# Changing a minibinder against a DUF1697 protein

The target is a DUF1697 domain-containing protein from Actinomycetota.

Target sequence, possibly a single domain: MTTRIAFLRAVNVGKRRVTSDQLRAVCEDLGYADVGTYINSGNAHFETTGSRASIEQAMGEALEKELGFECTTFVRTLTELKKALSAKPFDVADGDTYFITFLKDPPTAAQKSALEGLSGDIDTLVVLGRDVHWRMHGTSMESALTKRHWEKILGPLSSTSRNTTMLTKLAARLG

Starting binder: VEDIIEDFAEEFTQSLADHFDDDDGGFDGEDEGFKKIIQEFKKKVKEEPDVSEEEIKEMEEEFQVLQEEFVIELKLD

Structure prediction before any mutation:
């Protein structure tokens, strides 16, 4: 059994509503142990066995059944999350924003080059494994990147993003 | 303190979701309803009774994080 964190794509942003109680119940019904949730952007953590892909598929199917809409889910172990947070592929200054964008699969070499090629004056992207490290000078409002930039390279439903400030606090809670 | 922060975070994201639930248009950062909701929750944080200045600062940082995640989710969705 290892600690896993599940990140739900694009929930509680509009019509795609999920409560903490619903998310917990879905995880418990799947047989996961020590289930918790963190902040209302769609984050669950639990103890289980099995592969990343099997958990992602089981969560996505169970959430879609419960919620009535597609709910693509991205899973990392706590060890994987801590390793990603420690990588620090660029300097992050005061006033910068730093996200990790989680992917289902490692991008191809062409996709990696295209993603990193989106970097510019404000946005810097570095691909490490199946994670995209994304620094923005300023707040997320200043980013020049849109849905179409990401979907052109990766296709729809392929990623979800979280602020590393939140991820660091979550990793510290879990331990 | 974390319970209070989590309660405000849930209320904040729910208010944002309710606002954009009726608006199928894109987000460009100029939405007056979005700005109003942010201001209302920043005010609620400062008005919370029996919390220290350090706790208020922590709550404001959490709100900033949630605001930024919400913006990214709107831009990528």

All structures and binding outcomes here are predicted by a computational model, not measured.

1. What do the binder changes D21E, in a loop, and E68S, in helix 3, do? The model cannot place the starting binder reliably, so the old contacts are unknown. Result: a predicted gain, and this candidate becomes the working design. E21 rests against target K15, while S68 touches target F99 and hydrogen-bonds to target N163 and, through backbone, S140. Either change could be responsible.

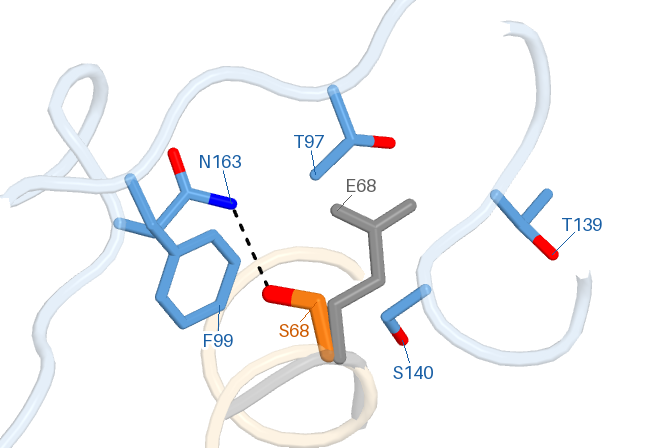
E68S near target T97, F99, T139, S140 and N163, with the old side chain gray, the new one orange and target residues blue. Here and below, any dashes link polar atoms that lie close in one sampled model; the description keeps to bonds found in a majority of the models.

2. How do L66F and I72M fare in helix 3? L66 touches target I39, and I72 nestles among target F99, W134, M136 and S140. Result: the candidate comes out behind in the prediction. It can no longer be placed reliably. One or both side chains may fit these largely nonpolar surfaces poorly.

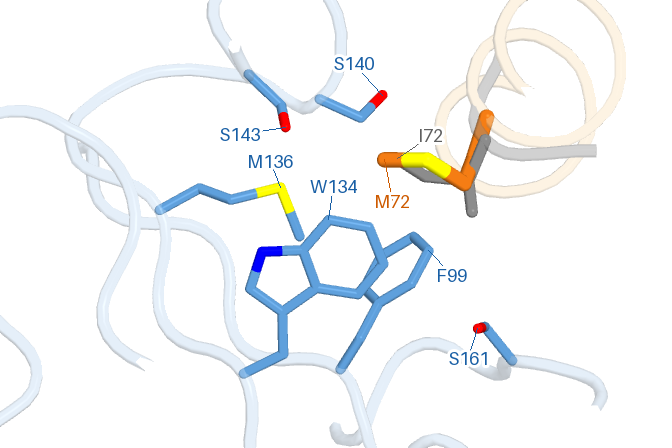
I72M near target F99, W134, M136 and S140.

3. What about V45A in helix 2 with D77Q at the binder's tail? V45 has no lasting target contact. D77 forms a salt bridge with target R9, touches A10 and shares a backbone hydrogen bond with K147. Result: the predicted effect is positive, and both changes stay. A45 makes no steady contact and Q77 only grazes the target, but binder Q14 gains hydrogen bonds to target N12 and R17. The local contacts do not explain the gain.

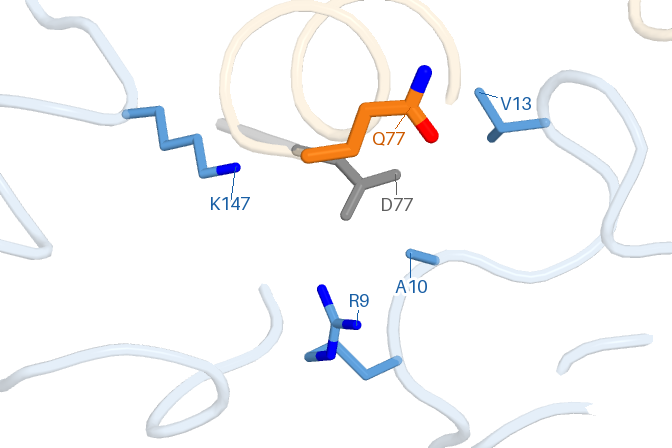
D77Q near target R9, A10, V13 and K147.

4. What happens with the loop change G29I? The glycine only brushes target M141. Result: the candidate is more likely to bind, by the model, and I29 is kept. It settles against that methionine, probably supplying nonpolar contact that glycine cannot.

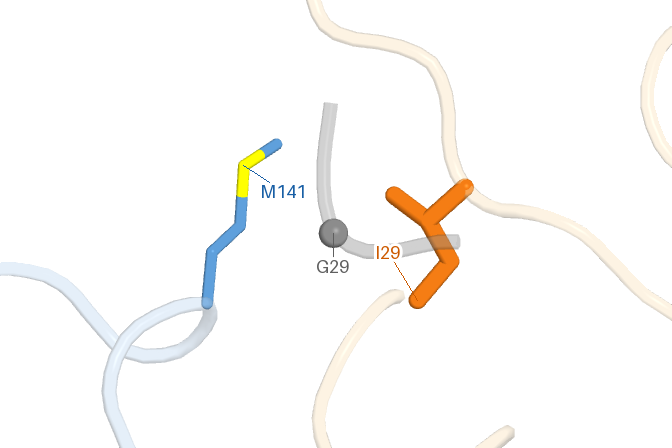
G29I beside target M141, with the old binder laid onto the new pose.

5. How does helix 3 respond to E69Y and E73T? E69 lies against target F99, R162 and N163, hydrogen-bonding to the backbone of N163. E73 touches target V13 and bonds to the backbone of target A10. Result: a large predicted loss. Y69 bonds to the backbone of target V11 instead, and T73 keeps contact but no hydrogen bond. Losing these bonds or the negative charges may be costly.

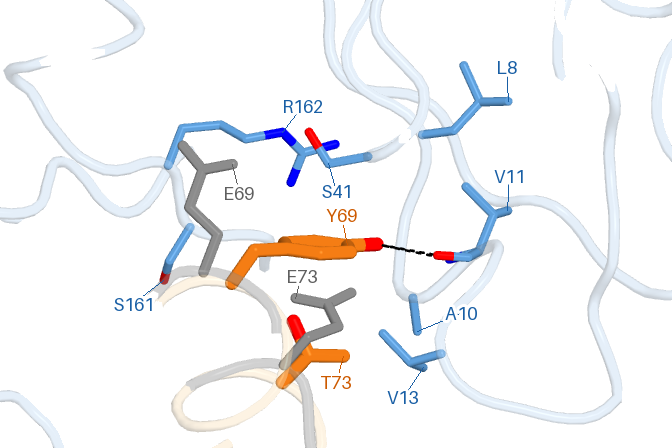
E69Y and E73T near target A10, V11, V13, S41 and R162.

6. What does Q14N do in helix 1? Q14 hydrogen-bonds to target N12 and R17. Result: the predicted effect is negative. N14 merely skims target R17, suggesting that an amide one carbon shorter cannot reach its partners.

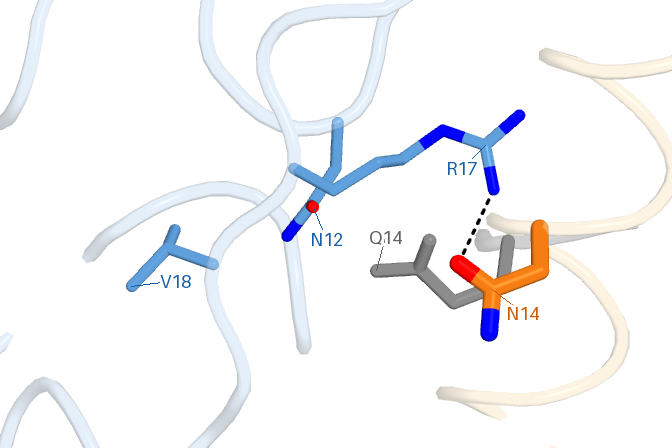
Q14N near target N12, R17 and V18.

7. What follows from E6Q in helix 1 and D31Y in helix 2? E6 forms a salt bridge with target R173, while D31 has no consistent target partner. Result: by the model, this candidate is less likely to bind. Y31 reaches target M141, but the bridge disappears, as do helix 1 hydrogen bonds to target S20 and N12. Those losses may outweigh the added contacts.

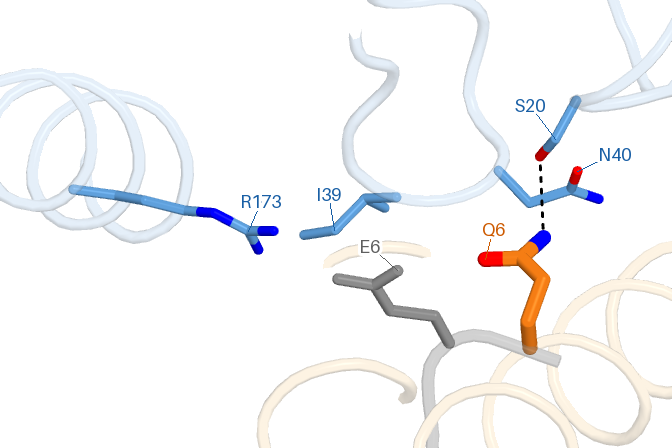
E6Q near target S20, I39, N40 and R173.

8. How do F20Y in helix 1 and L76M in helix 3 compare? F20 makes no steady target contact, and L76 sits against target W134, T146 and W150. Result: the pair comes out ahead in the prediction and joins the working design. Y20 still lacks a partner, and M76 keeps the same neighbors. Flexible methionine may fit the tryptophans better, but neither change is tested alone.

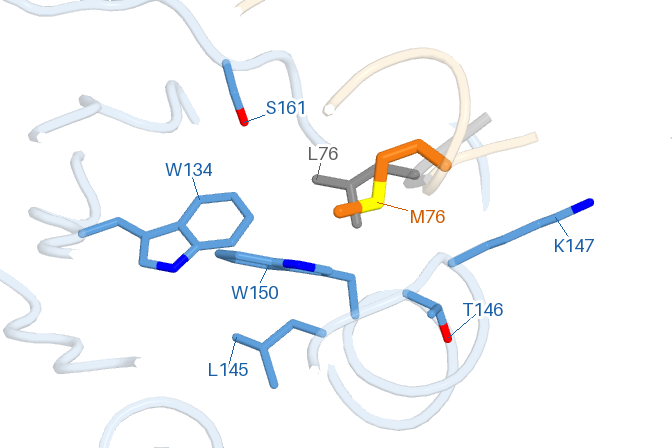
L76M near target W134, T146 and W150.

9. What is the effect of E69Q in helix 3? E69 touches target F99, R162 and N163 and hydrogen-bonds to target S41 and the N163 backbone. Result: the candidate falls far behind in the prediction. Q69 bonds to the backbone of target S161 and N163 but loses S41 and F99. Since glutamine is similar in size, the missing charge beside target R162 is a plausible cause.

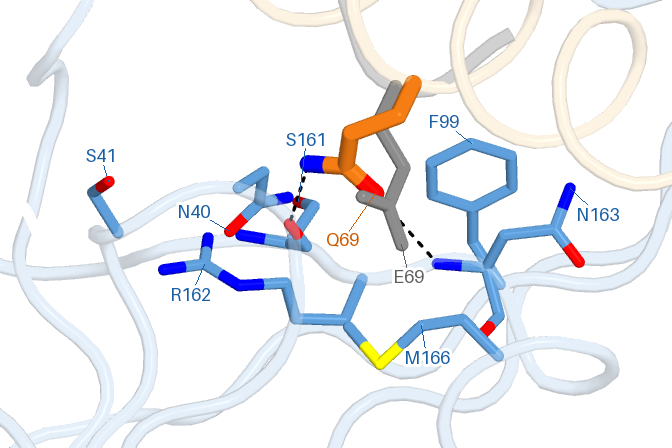
E69Q near target S41, F99, S161, R162 and N163.

10. What if E69Q comes with V65I, a helical turn away? V65 contacts target N163, T165 and M166, and E69 sits as before. Result: the predicted effect is strongly negative. I65 loses target N163, while Q69 retains the glutamate's contacts. That again suggests charge matters, though the bulkier isoleucine may contribute.

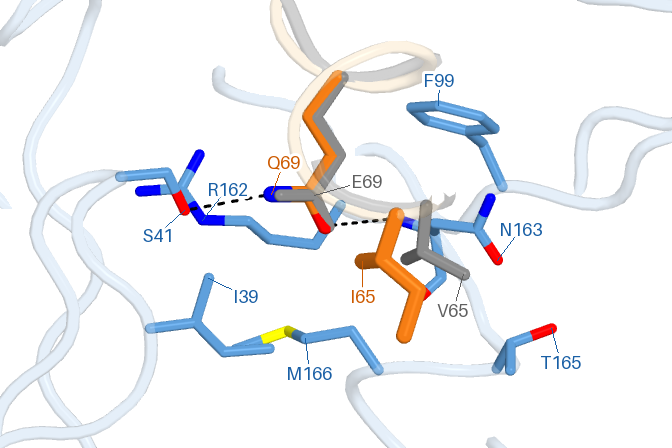
E69Q and V65I near target S41, F99, R162, N163, T165 and M166.

11. Where do E62Y and V65T leave helix 3? E62 lightly touches target I39 and K169, and V65 meets target N163, T165 and M166. Result: the model makes this candidate much less likely to bind. Y62 adds contacts, including a hydrogen bond to target Y38, and T65 keeps valine's neighbors. The contacts do not explain the loss, though burying threonine's hydroxyl could be costly.

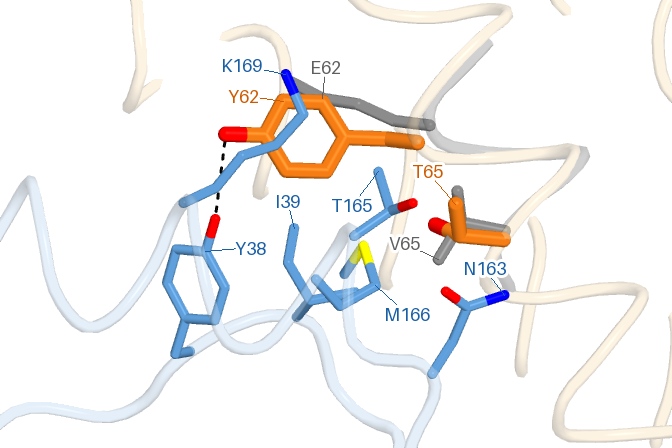
V65T and E62Y near target Y38, I39, N163, T165, M166 and K169.

12. Does Q67Y in helix 3 make a difference? Q67 has no persistent contact with the target. Result: a predicted gain, so Y67 enters the working design. Its ring only grazes target M141, too little contact for a firm explanation.

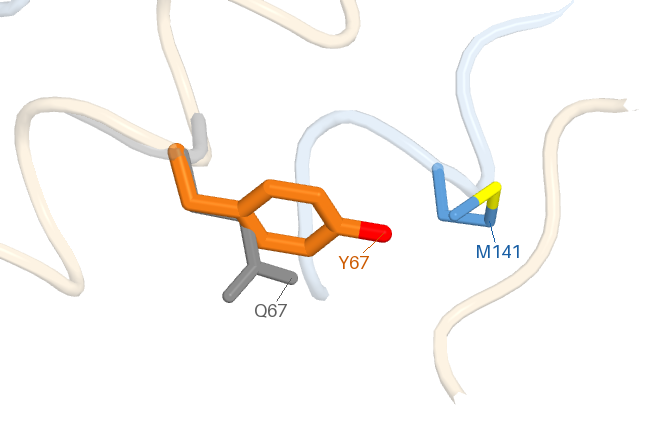
Q67Y beside target M141.

13. How does the loop take E21I? E21 now forms salt bridges with target K15 and R17. Result: a predicted loss. I21 leans on target V13 instead, and several helix 1 contacts vanish. This positively charged patch probably prefers an acidic partner.

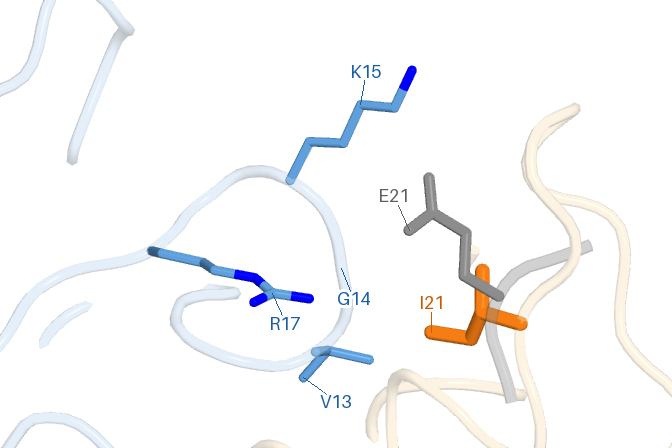
E21I near target V13, G14, K15 and R17.

14. What does E73Q do in helix 3? E73 lies against target A10 and V13. Result: the prediction puts this candidate far behind. Q73 makes only glancing contacts, and helix 1 loses its hold on target N12 and T19. The negative charge may matter, perhaps because target R162 is nearby.

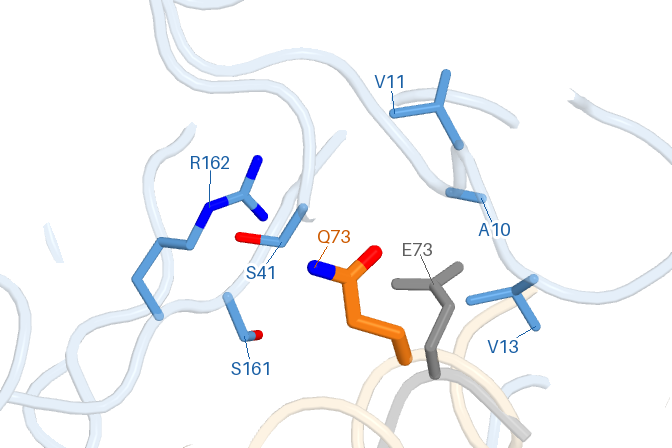
E73Q near target A10, V11, V13, S41, S161 and R162.

15. How does Q14N fare in the current working design? Q14 still hydrogen-bonds to target N12 and R17. Result: the candidate is less likely to bind, by the model. N14 makes neither bond, again suggesting insufficient reach.

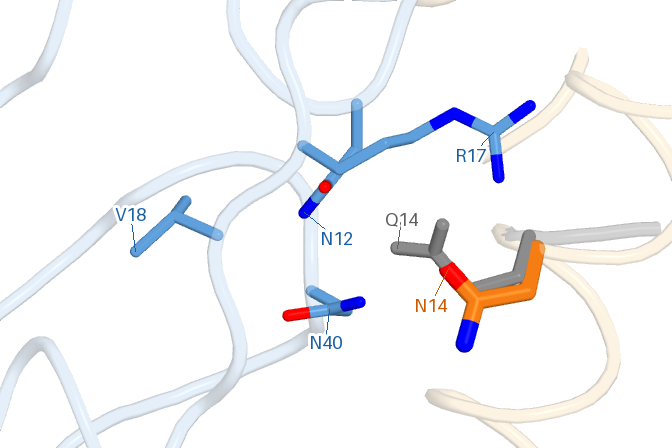
Q14N near target N12, R17, V18 and N40.

16. What if Q14N is paired with E73D? Q14 bonds to target N12 and R17, and E73 touches target A10 and V13. Result: the prediction is essentially unchanged, and the working design stays. N14 loses the hydrogen bonds, while D73 keeps target V13. Because Q14N alone is a predicted loss, aspartate, which preserves the charge, may compensate.

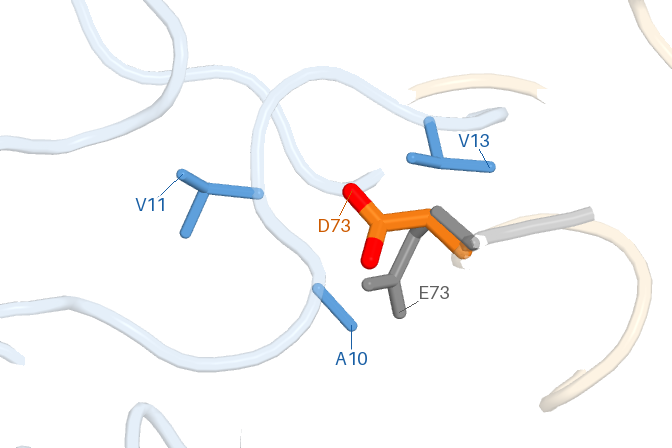
E73D near target A10, V11 and V13.

17. What comes of F70Y in helix 3? F70 rests on target V13. Result: a large predicted loss. Y70 keeps that contact, but helix 1 loses contacts with target N12 and R17. The added hydroxyl may disturb how the helices sit against this target loop.

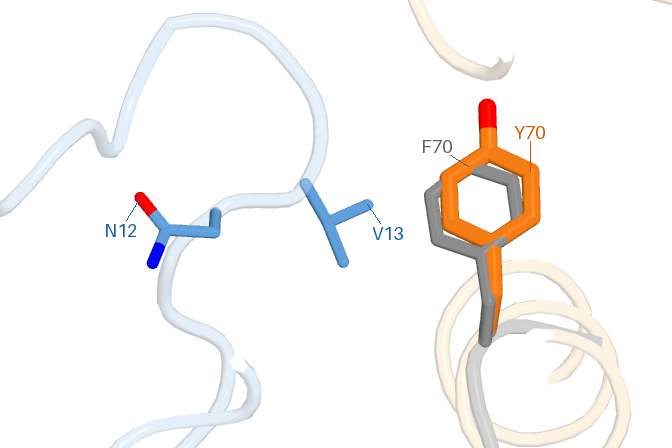
F70Y near target N12 and V13.

18. How do E6N and Q14N behave together in helix 1? E6 now only brushes target R173, while Q14 bonds to target N12 and R17. Result: the predicted effect is negative. N6 has no stable contact, and N14 loses its bonds. Q14N could account for this, leaving the role of E6N unclear.

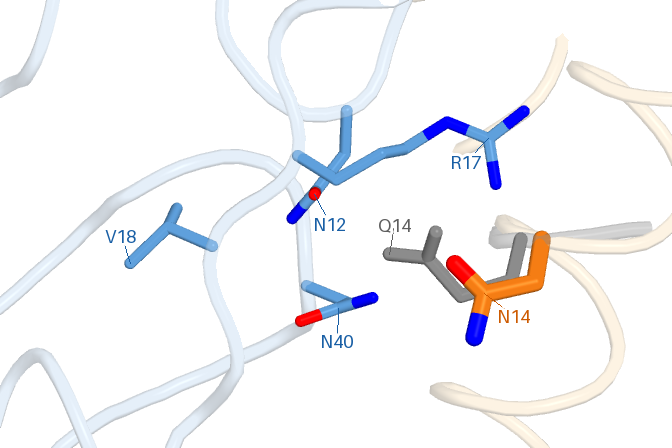
Q14N with target N12, R17, V18 and N40.

The best design is candidate 12, carrying F20Y, D21E, G29I, V45A, Q67Y, E68S, L76M and D77Q. It comes out far ahead of the start in the prediction, with a confidently modelled interface.

Final binder: VEDIIEDFAEEFTQSLADHYEDDDGGFDIEDEGFKKIIQEFKKKAKEEPDVSEEEIKEMEEEFQVLYSEFVIELKMQ

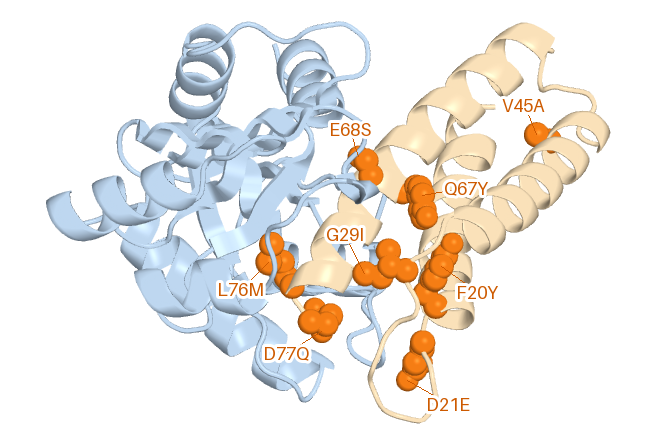
The final complex, with the target pale blue, the binder pale orange and side chains that differ from the start as orange spheres.

The predictions favor a binder whose helix 3 combines nonpolar contact with well-placed acids. Binder V65, L66, F70, I72 and M76 cover target M166, I39, V13, F99 and W150, respectively, and the small, polar S68 bonds to target N163. Glutamate is favored at binder position 69 and an acid at 73, since even glutamine brings a large predicted loss at either.

In helix 1 and the following loop, the predictions favor glutamine's reach at 14, glutamate at 21 facing target K15 and R17, and a nonpolar side chain at 29 against target M141. Binder E10 and D18 also engage target S20 and R17, respectively, but are never varied. The model disfavors neutralizing 21, 69 or 73, shortening 14 on its own, and adding a hydroxyl at 70. It also disfavors the pairs L66F with I72M, E62Y with V65T, and E6Q with D31Y, without showing which member is responsible.